The target, a phage protein or possibly one domain of it: MNIMQFKSLLKSMYEETKQNDPIVANVYIEIGWAVNRLLDNNELSPFDDYDRVEEKIMNEINWKKTHIKEC

The starting binder, a nanobody of 121 residues: EVQLVESGGGLVQPGRSLTLSCAASGFTVSTLIMTWYRQAPGKQRELVAFIHKGGADYADSVKGRFTISRDNAKNSIYLQMNSLRPEDTALYYCAADDTKYDPFESNPDYWGQGTQVTVSS

A model of the two together, with the target as the first chain:
């Protein structure tokens, strides 16, 4: 899927989790912001395949704001 | 008020060229991600080209044939379509996306009405 399709998937996952699993819903929010920062900096293209750029996106996430406890 | 107005569509023979125009008002085209989408009948809308700051990119199906450009003085973007094929037949939309206000901006914030391109013998 391209980056714009991936953002649409993120929105769907947020809507499914926002009331019952707010920690997971917040992870989707922070992934969305990471993607947006990369798009704004020209480090992603809307045409990029998510599978090829997954690591770049994960490295951009602000994990502090997700409130996920590390194991 | 934000408006996007496409023009330049038409009926052309395969192998010919068209230039689509998108005139913007209510915002400056250089500040947002500007894109061209197309939708053929009975198919999902697909991303064709984008331009943002100094970068541009294209769908694999149109690379080498289509060129997106921006004219900041006219606050417009263009899609130069060369070597047109029947499969390029679609309603073409200009769109604009502001990434700083919504983490889930999967659909562009602003869309034009579309301009029809038909490539037929």
């Amino acid at each position: 899927m391209n980056i714009m399709q991936f953002k649409s998937l993120l929105k769907s996952m947020y809507e499914e989790t926002k009331q019952n699993d707010p920690i997971v819903a917040n992870v989707y929010i922070e992934i969305g912001w990471a993607v947006n920062r990369l798009l704004d900096n020209n480090e992603l293209s809307p045409f990029d395949d998510y599978d090829r750029v997954e690591e770049k996106i994960m490295n951009e996430i602000n994990w502090k704001k997700t409130h996920i406890k590390e194991c | 008020e934000v408006q996007l107005v496409e023009s330049g569509g038409g009926l052309v023979q395969p192998g010919r060229s068209l230039t689509l125009s998108c005139a913007a008002s209510g915002f400056t085209v250089s500040t947002l991600i500007m894109t061209w989408y197309r939708q053929a009948p009975g198919k999902q809308r697909e991303l064709v080209a984008f331009i943002h700051k100094g970068g541009a990119d294209y769908a694999d199906s149109v690379k080498g044939r289509f060129t997106i450009s921006r004219d900041n003085a006219k606050n417009s973007i263009y899609l130069q379509m060369n070597s047109l094929r029947p499969e390029d037949t679609a309603l073409y939309y200009c769109a604009a996306d502001d990434t700083k206000y919504d983490p889930f901006e999967s659909n562009p914030d602003y869309w034009g009405q579309g301009t029809q391109v038909t490539v037929s013998s």

The site combined a helical surface with an adjoining loop. On the helices, the binder's CDR3 set P103 against target G32 and W33, and F104 among target L10, K11, Y14, Y28 and I29, while its backbone hydrogen-bonded to target K7 and N36. From CDR2, H52 and K53 engaged target D40. Binder L47, F50, D57 and A59 covered the target loop at S45, P46 and F47.

Residues are numbered sequentially along each chain, not by an antibody scheme. All structures and outcomes here were computed, not measured, and real binding may differ. Each step was made on the best design so far, the incumbent, and compared with it.

## Step 1: Position 53

Once K to L at position 53 was introduced, the nanobody was predicted to bind more weakly. The lysine had formed a salt bridge with target D40 and a hydrogen bond to its backbone. The variant could not be placed reliably, but a leucine side chain can supply neither interaction, which probably explains the loss.

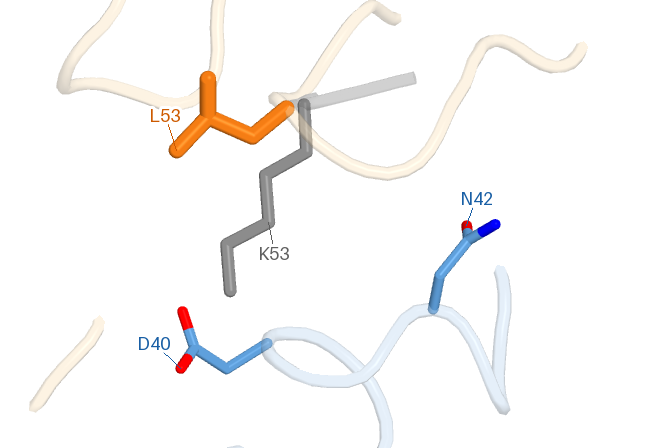
K to L at binder position 53, with the old side chain in gray, the new one in orange, and target D40 and N42 in blue. Dashes in these pictures mark polar contacts in a single prediction; a bond that most other predictions lack is treated as absent in the text.

## Step 2: Position 58

The modeled complex suggested that Y to T at position 58 left binding about the same. Either residue only grazed target F47. Hydrogen bonds from binder K53 to the target D40 backbone and from binder D57 to target S45 disappeared without evident cost. The incumbent stayed, as it did after every tie.

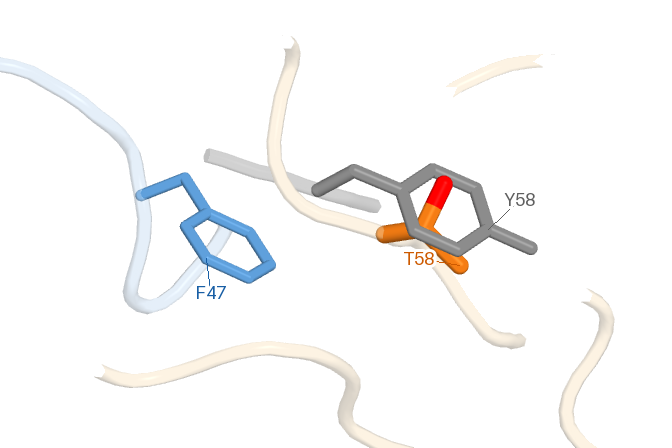
Y to T at binder position 58, beside target F47.

## Step 3: Position 57

D to L at position 57, within CDR2, disfavored predicted binding. The aspartate had hydrogen-bonded to target S45 and rested against S45 and F47, whereas the leucine variant had no dependable pose. Losing the hydrogen bond may have contributed, though step 2 suggested that it was not the whole explanation.

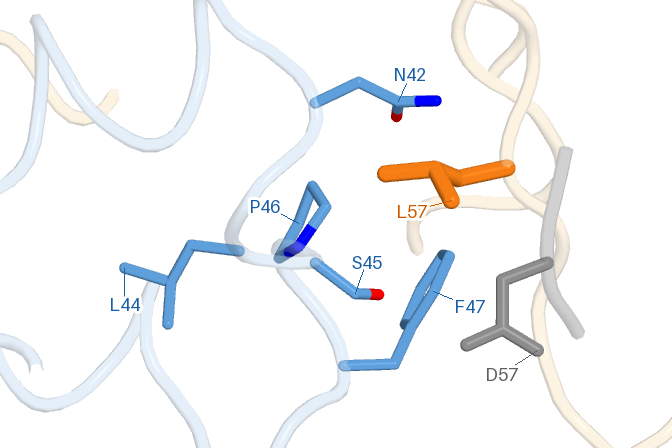
D to L at binder position 57, with target S45, P46 and F47.

## Step 4: Position 57

D to M at position 57 was predicted to reduce affinity relative to the incumbent. Methionine is flexible, but longer than aspartate and largely nonpolar. Its placement was uncertain, so I could only infer that flexibility did not make up for a short polar group beside target S45.

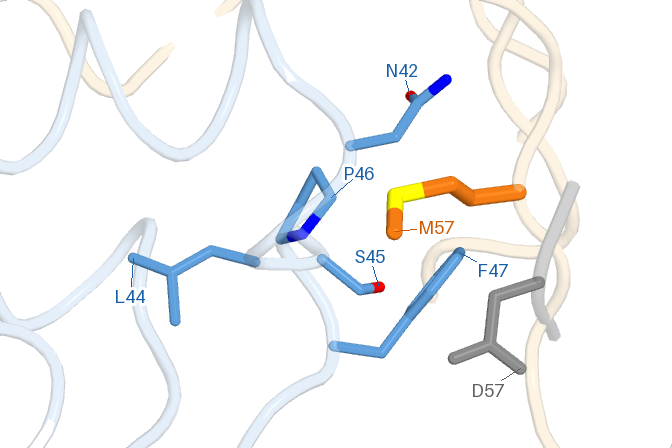
D to M at binder position 57, with target S45, P46 and F47.

## Step 5: Position 50

With F to I at position 50, the nanobody became a weaker binder in the prediction. The phenylalanine had lain across target S45, P46 and F47. No trustworthy pose emerged for isoleucine, but a smaller, branched side chain would plausibly cover that stretch less well than a flat ring.

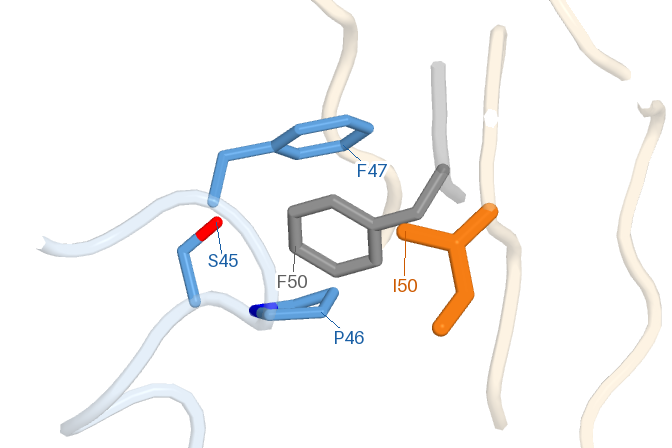
F to I at binder position 50, with target S45, P46 and F47.

## Step 6: Position 57

Modeling suggested that D to E at position 57 loosened binding. This change kept the charge and added just one methylene. Although the new geometry was unresolved, the result implied that negative charge was insufficient and that aspartate's shorter reach suited target S45 and F47.

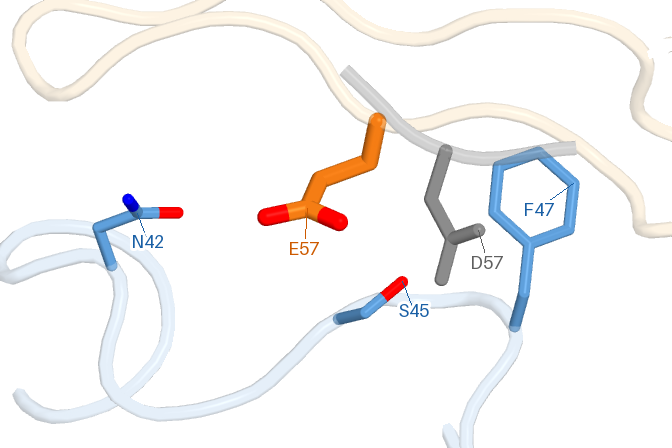
D to E at binder position 57, with target N42, S45 and F47.

## Step 7: Position 58

Y to F at position 58, on the edge of the binding region, had a roughly neutral influence on predicted binding. The tyrosine had merely brushed target F47, and the variant's pose was uncertain. Together with the threonine result, this suggested that neither the hydroxyl nor the ring contributed much.

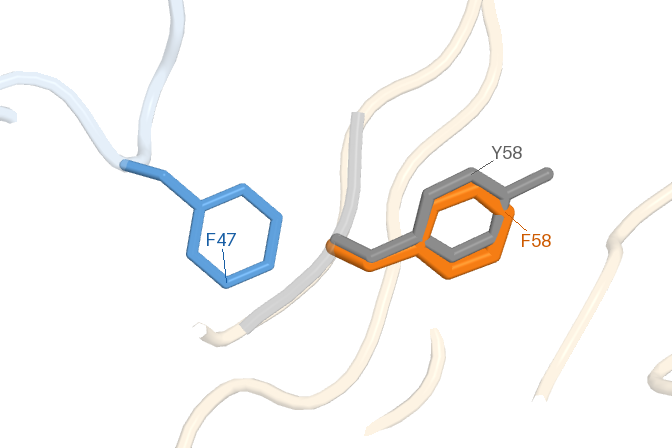
Y to F at binder position 58, beside target F47.

## Step 8: Position 57

D to F at position 57 was predicted to lower affinity. A ring might in principle stack on target F47, but no reliable pose supported that. It gave up aspartate's hydrogen bond to target S45 and was probably too bulky for the spot.

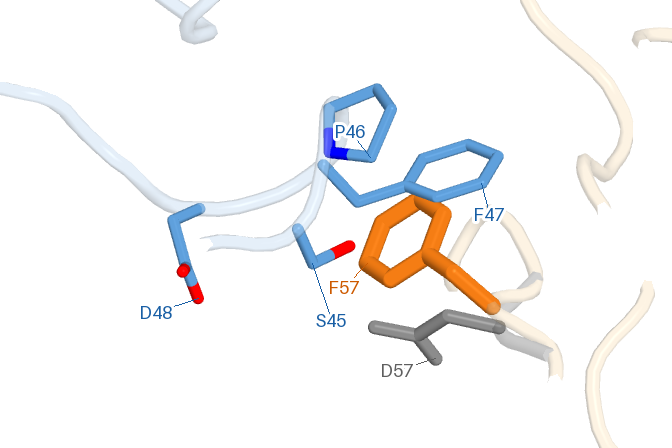
D to F at binder position 57, laid onto the earlier design's pose, with target S45, P46, F47 and D48.

## Step 9: Position 103

Once P to I at position 103 was made, the computed binding weakened. Proline had sat against target G32 and W33, where glycine's lack of a side chain allows a close approach to the helix. The variant could not be positioned with confidence. Isoleucine may have fitted less snugly, or freed a CDR3 backbone that proline had restrained.

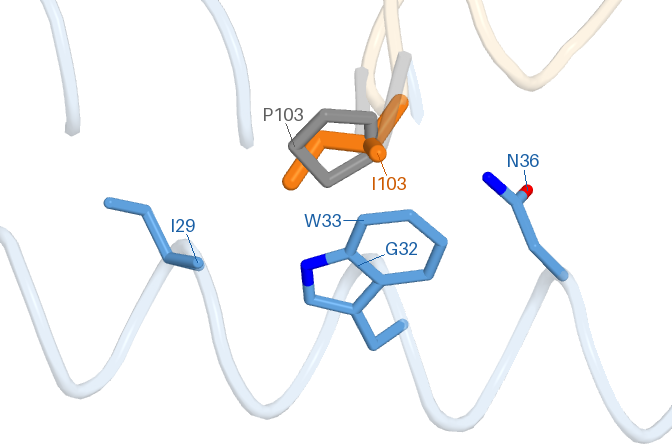
P to I at binder position 103, with target I29, G32, W33 and N36.

## Step 10: Position 99

The model suggested that T to H at position 99 did not appreciably alter binding. Threonine had leaned on target N36 and hydrogen-bonded to it through the binder backbone. Such a bond can survive a side-chain change, although the histidine pose was too uncertain to confirm that.

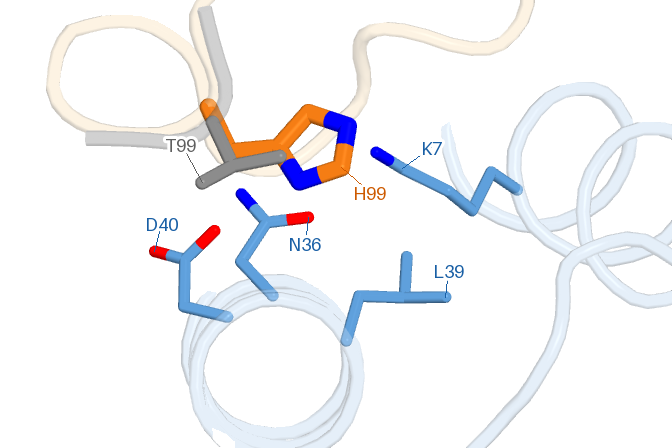
T to H at binder position 99, with target K7, N36, L39 and D40.

## Step 11: Positions 57 and 97

D to L at position 57 together with D to T at position 97 disfavored binding in the prediction. Binder D57 had engaged target S45 and F47, while D97 had only skimmed target M4 and K7. The new contacts were unclear. Leucine had already been unfavorable alone and could account for the result, leaving threonine's effect unknown.

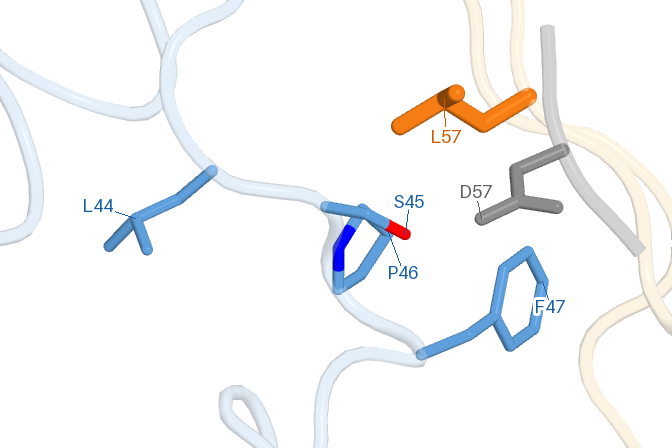
D to L at binder position 57, with target L44, S45, P46 and F47.

## Step 12: Positions 54 and 97

G to Y at position 54 with D to K at position 97 was predicted to reduce affinity. Both original residues had made marginal contact, G54 with target N42 and D97 with target M4 and K7. Tyrosine might have crowded the loop, or lysine might have been repelled by target K7. Without a credible pose or separate variants, I could not assign the loss. The starting design remained the incumbent.

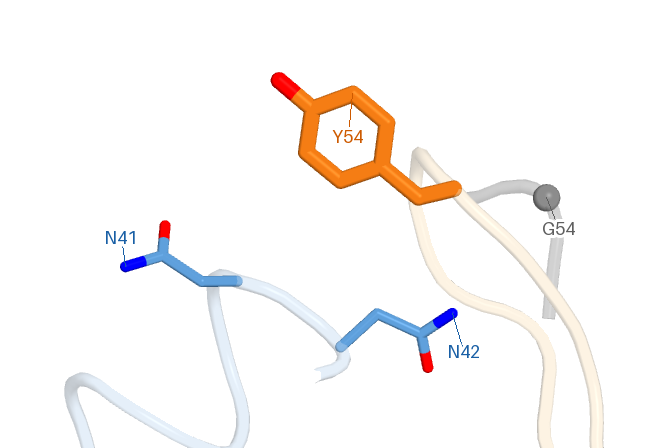
G to Y at binder position 54, with target N41 and N42.

## Step 13: Position 104

Once F to L at position 104 was introduced, the nanobody was predicted to bind far more tightly. Leucine kept the contacts with target L10, K11, Y14 and I29 and gave up the one with Y28. Over in CDR2, binder H52 gained a backbone hydrogen bond to target N42.

My inference was that the smaller aliphatic side chain fitted this largely hydrophobic patch better than the rigid ring, letting the rest of the binder settle. The contacts alone did not explain so large a gain. L104 was carried forward.

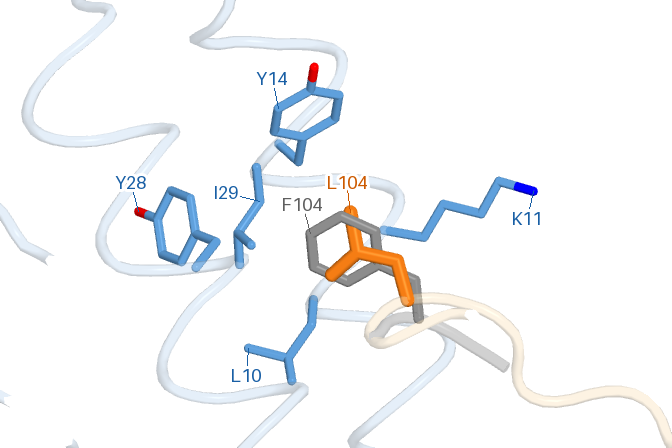
F to L at binder position 104, among target L10, K11, Y14, Y28 and I29.

## Step 14: Positions 54 and 55

The modeled complex suggested that G to R at position 54 with G to R at position 55 tightened binding over the new incumbent. The glycines had scarcely reached target N42. Now R54 made a backbone hydrogen bond to it, while R55 hydrogen-bonded to the N42 backbone, lay against target N42 and S45, and formed a salt bridge with target D48. Binder I33 also came into contact with target L39.

Long, positively charged side chains plausibly suited this polar, acidic loop, though neither change was tested alone. Both were carried forward.

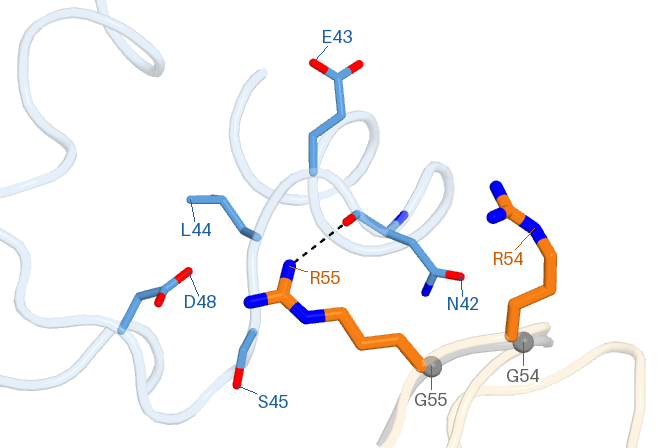
G to R at binder positions 54 and 55, with target N42, E43, L44, S45 and D48.

## Step 15: Position 97

D to F at position 97, within CDR3, favored predicted binding. The incumbent's aspartate had made only glancing contact with target M4, whereas the ring packed against both M4 and K7. Binder T99 also gained contact with target D40, and binder P103 a backbone hydrogen bond to target K7. Methionine and the aliphatic stem of lysine offer a nonpolar surface that probably suited a ring better than a carboxylate. This variant became the incumbent.

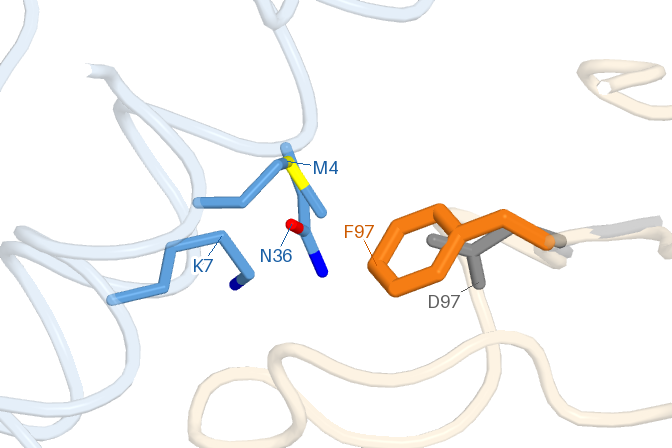
D to F at binder position 97, with target M4, K7 and N36.

## Step 16: Position 97

F to Y at position 97 was predicted to roughly preserve affinity. Tyrosine still rested on target M4 but no longer on K7, and binder E105 lost its backbone hydrogen bond to target K7. An aromatic ring against M4 may therefore have been the feature that mattered. F97 stayed.

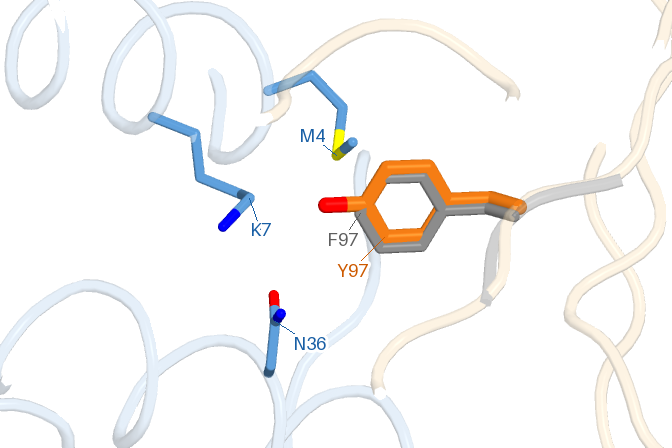
F to Y at binder position 97, with target M4, K7 and N36.

## Step 17: Position 109

With D to T at position 109, the nanobody was predicted to bind about as tightly as before. Neither residue made a consistent contact with the target. The incumbent's salt bridge from binder K100 to target D40 was lost, suggesting that it was dispensable here. The change was not kept.

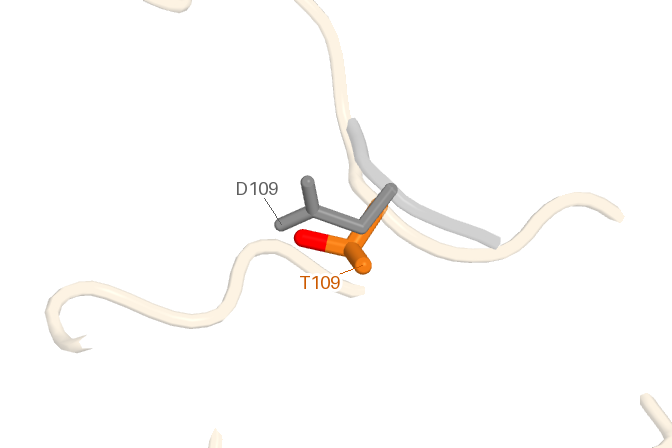
D to T at binder position 109, with no target residue close enough to be drawn.

## Step 18: Positions 57 and 59

The modeled complex suggested that D to V at position 57 with A to I at position 59 greatly loosened binding. Valine touched target S45, P46 and F47 but lacked aspartate's hydrogen bond, and isoleucine met F47 as alanine had. Elsewhere, binder F50 lost contact with target S45 and F47, and binder K53 lost its salt bridge with target D40. The branched pair seemed to have reached the loop at the expense of its neighbors' contacts.

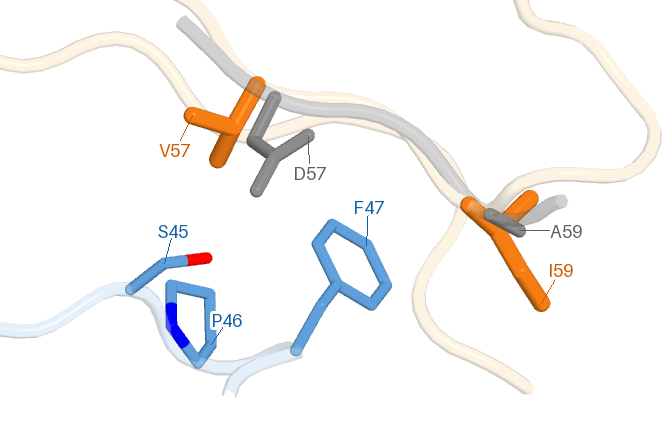
D to V at binder position 57 and A to I at position 59, with target S45, P46 and F47.

## Step 19: Position 59

A to I at position 59, on its own, had an essentially neutral influence on predicted binding. Both residues sat against target F47, and alanine was retained. This pointed to valine at 57, alone or in combination with the isoleucine, as the source of the previous loss.

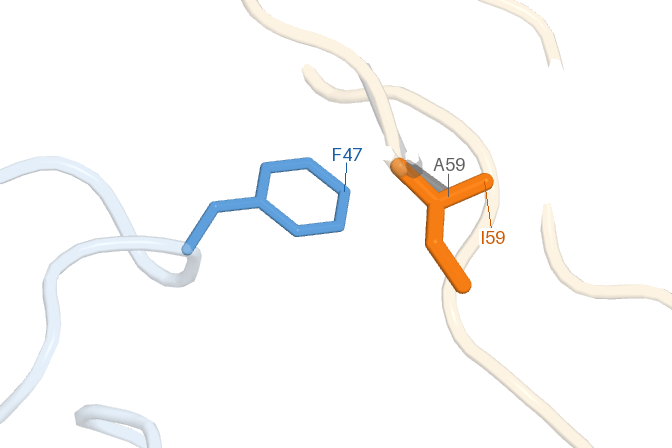
A to I at binder position 59, beside target F47.

## The final design

The best design was the one from step 15: EVQLVESGGGLVQPGRSLTLSCAASGFTVSTLIMTWYRQAPGKQRELVAFIHKRRADYADSVKGRFTISRDNAKNSIYLQMNSLRPEDTALYYCAAFDTKYDPLESNPDYWGQGTQVTVSS

It carried G to R at positions 54 and 55, D to F at position 97 and F to L at position 104. It was predicted to bind far better than the start, and its interface was modeled with confidence. Binder R55 still engaged target N42 and S45, although its salt bridge with D48 was no longer seen.

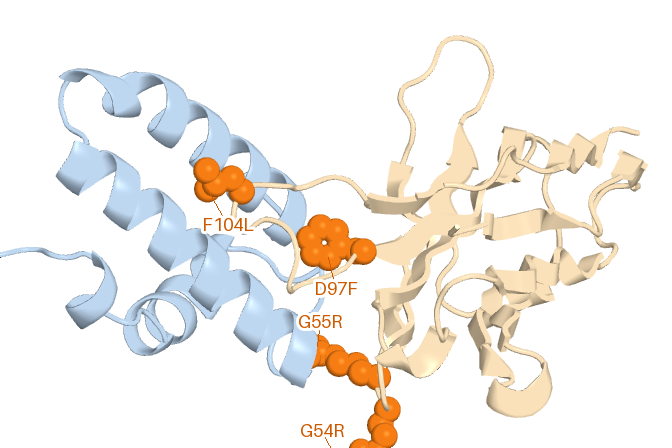
The whole final complex, with the target in pale blue, the binder in pale orange and the side chains that differ from the start as orange spheres.

## What this target wants

On the helices, the predictions favored well-fitted hydrophobic side chains. Leucine in place of phenylalanine at binder position 104, against target L10, K11, Y14 and I29, gave the largest gain. Proline was preferred to isoleucine at 103, over target G32 and W33, and either phenylalanine or tyrosine served at 97, beside target M4.

Around target D40 and the loop, they favored lysine at binder position 53, the arginine pair at 54 and 55, phenylalanine at 50 across target S45 to F47, and aspartate at 57 beside S45. Binder positions 58, 59, 99 and 109 tolerated the single changes tried but gained nothing from them.

The predictions argued against trading the charge at 53 or the ring at 50 for an aliphatic side chain, and against pairing tyrosine at 54 with lysine at 97. Most consistently, they disfavored anything longer or more hydrophobic than aspartate at 57, even with target F47 close by.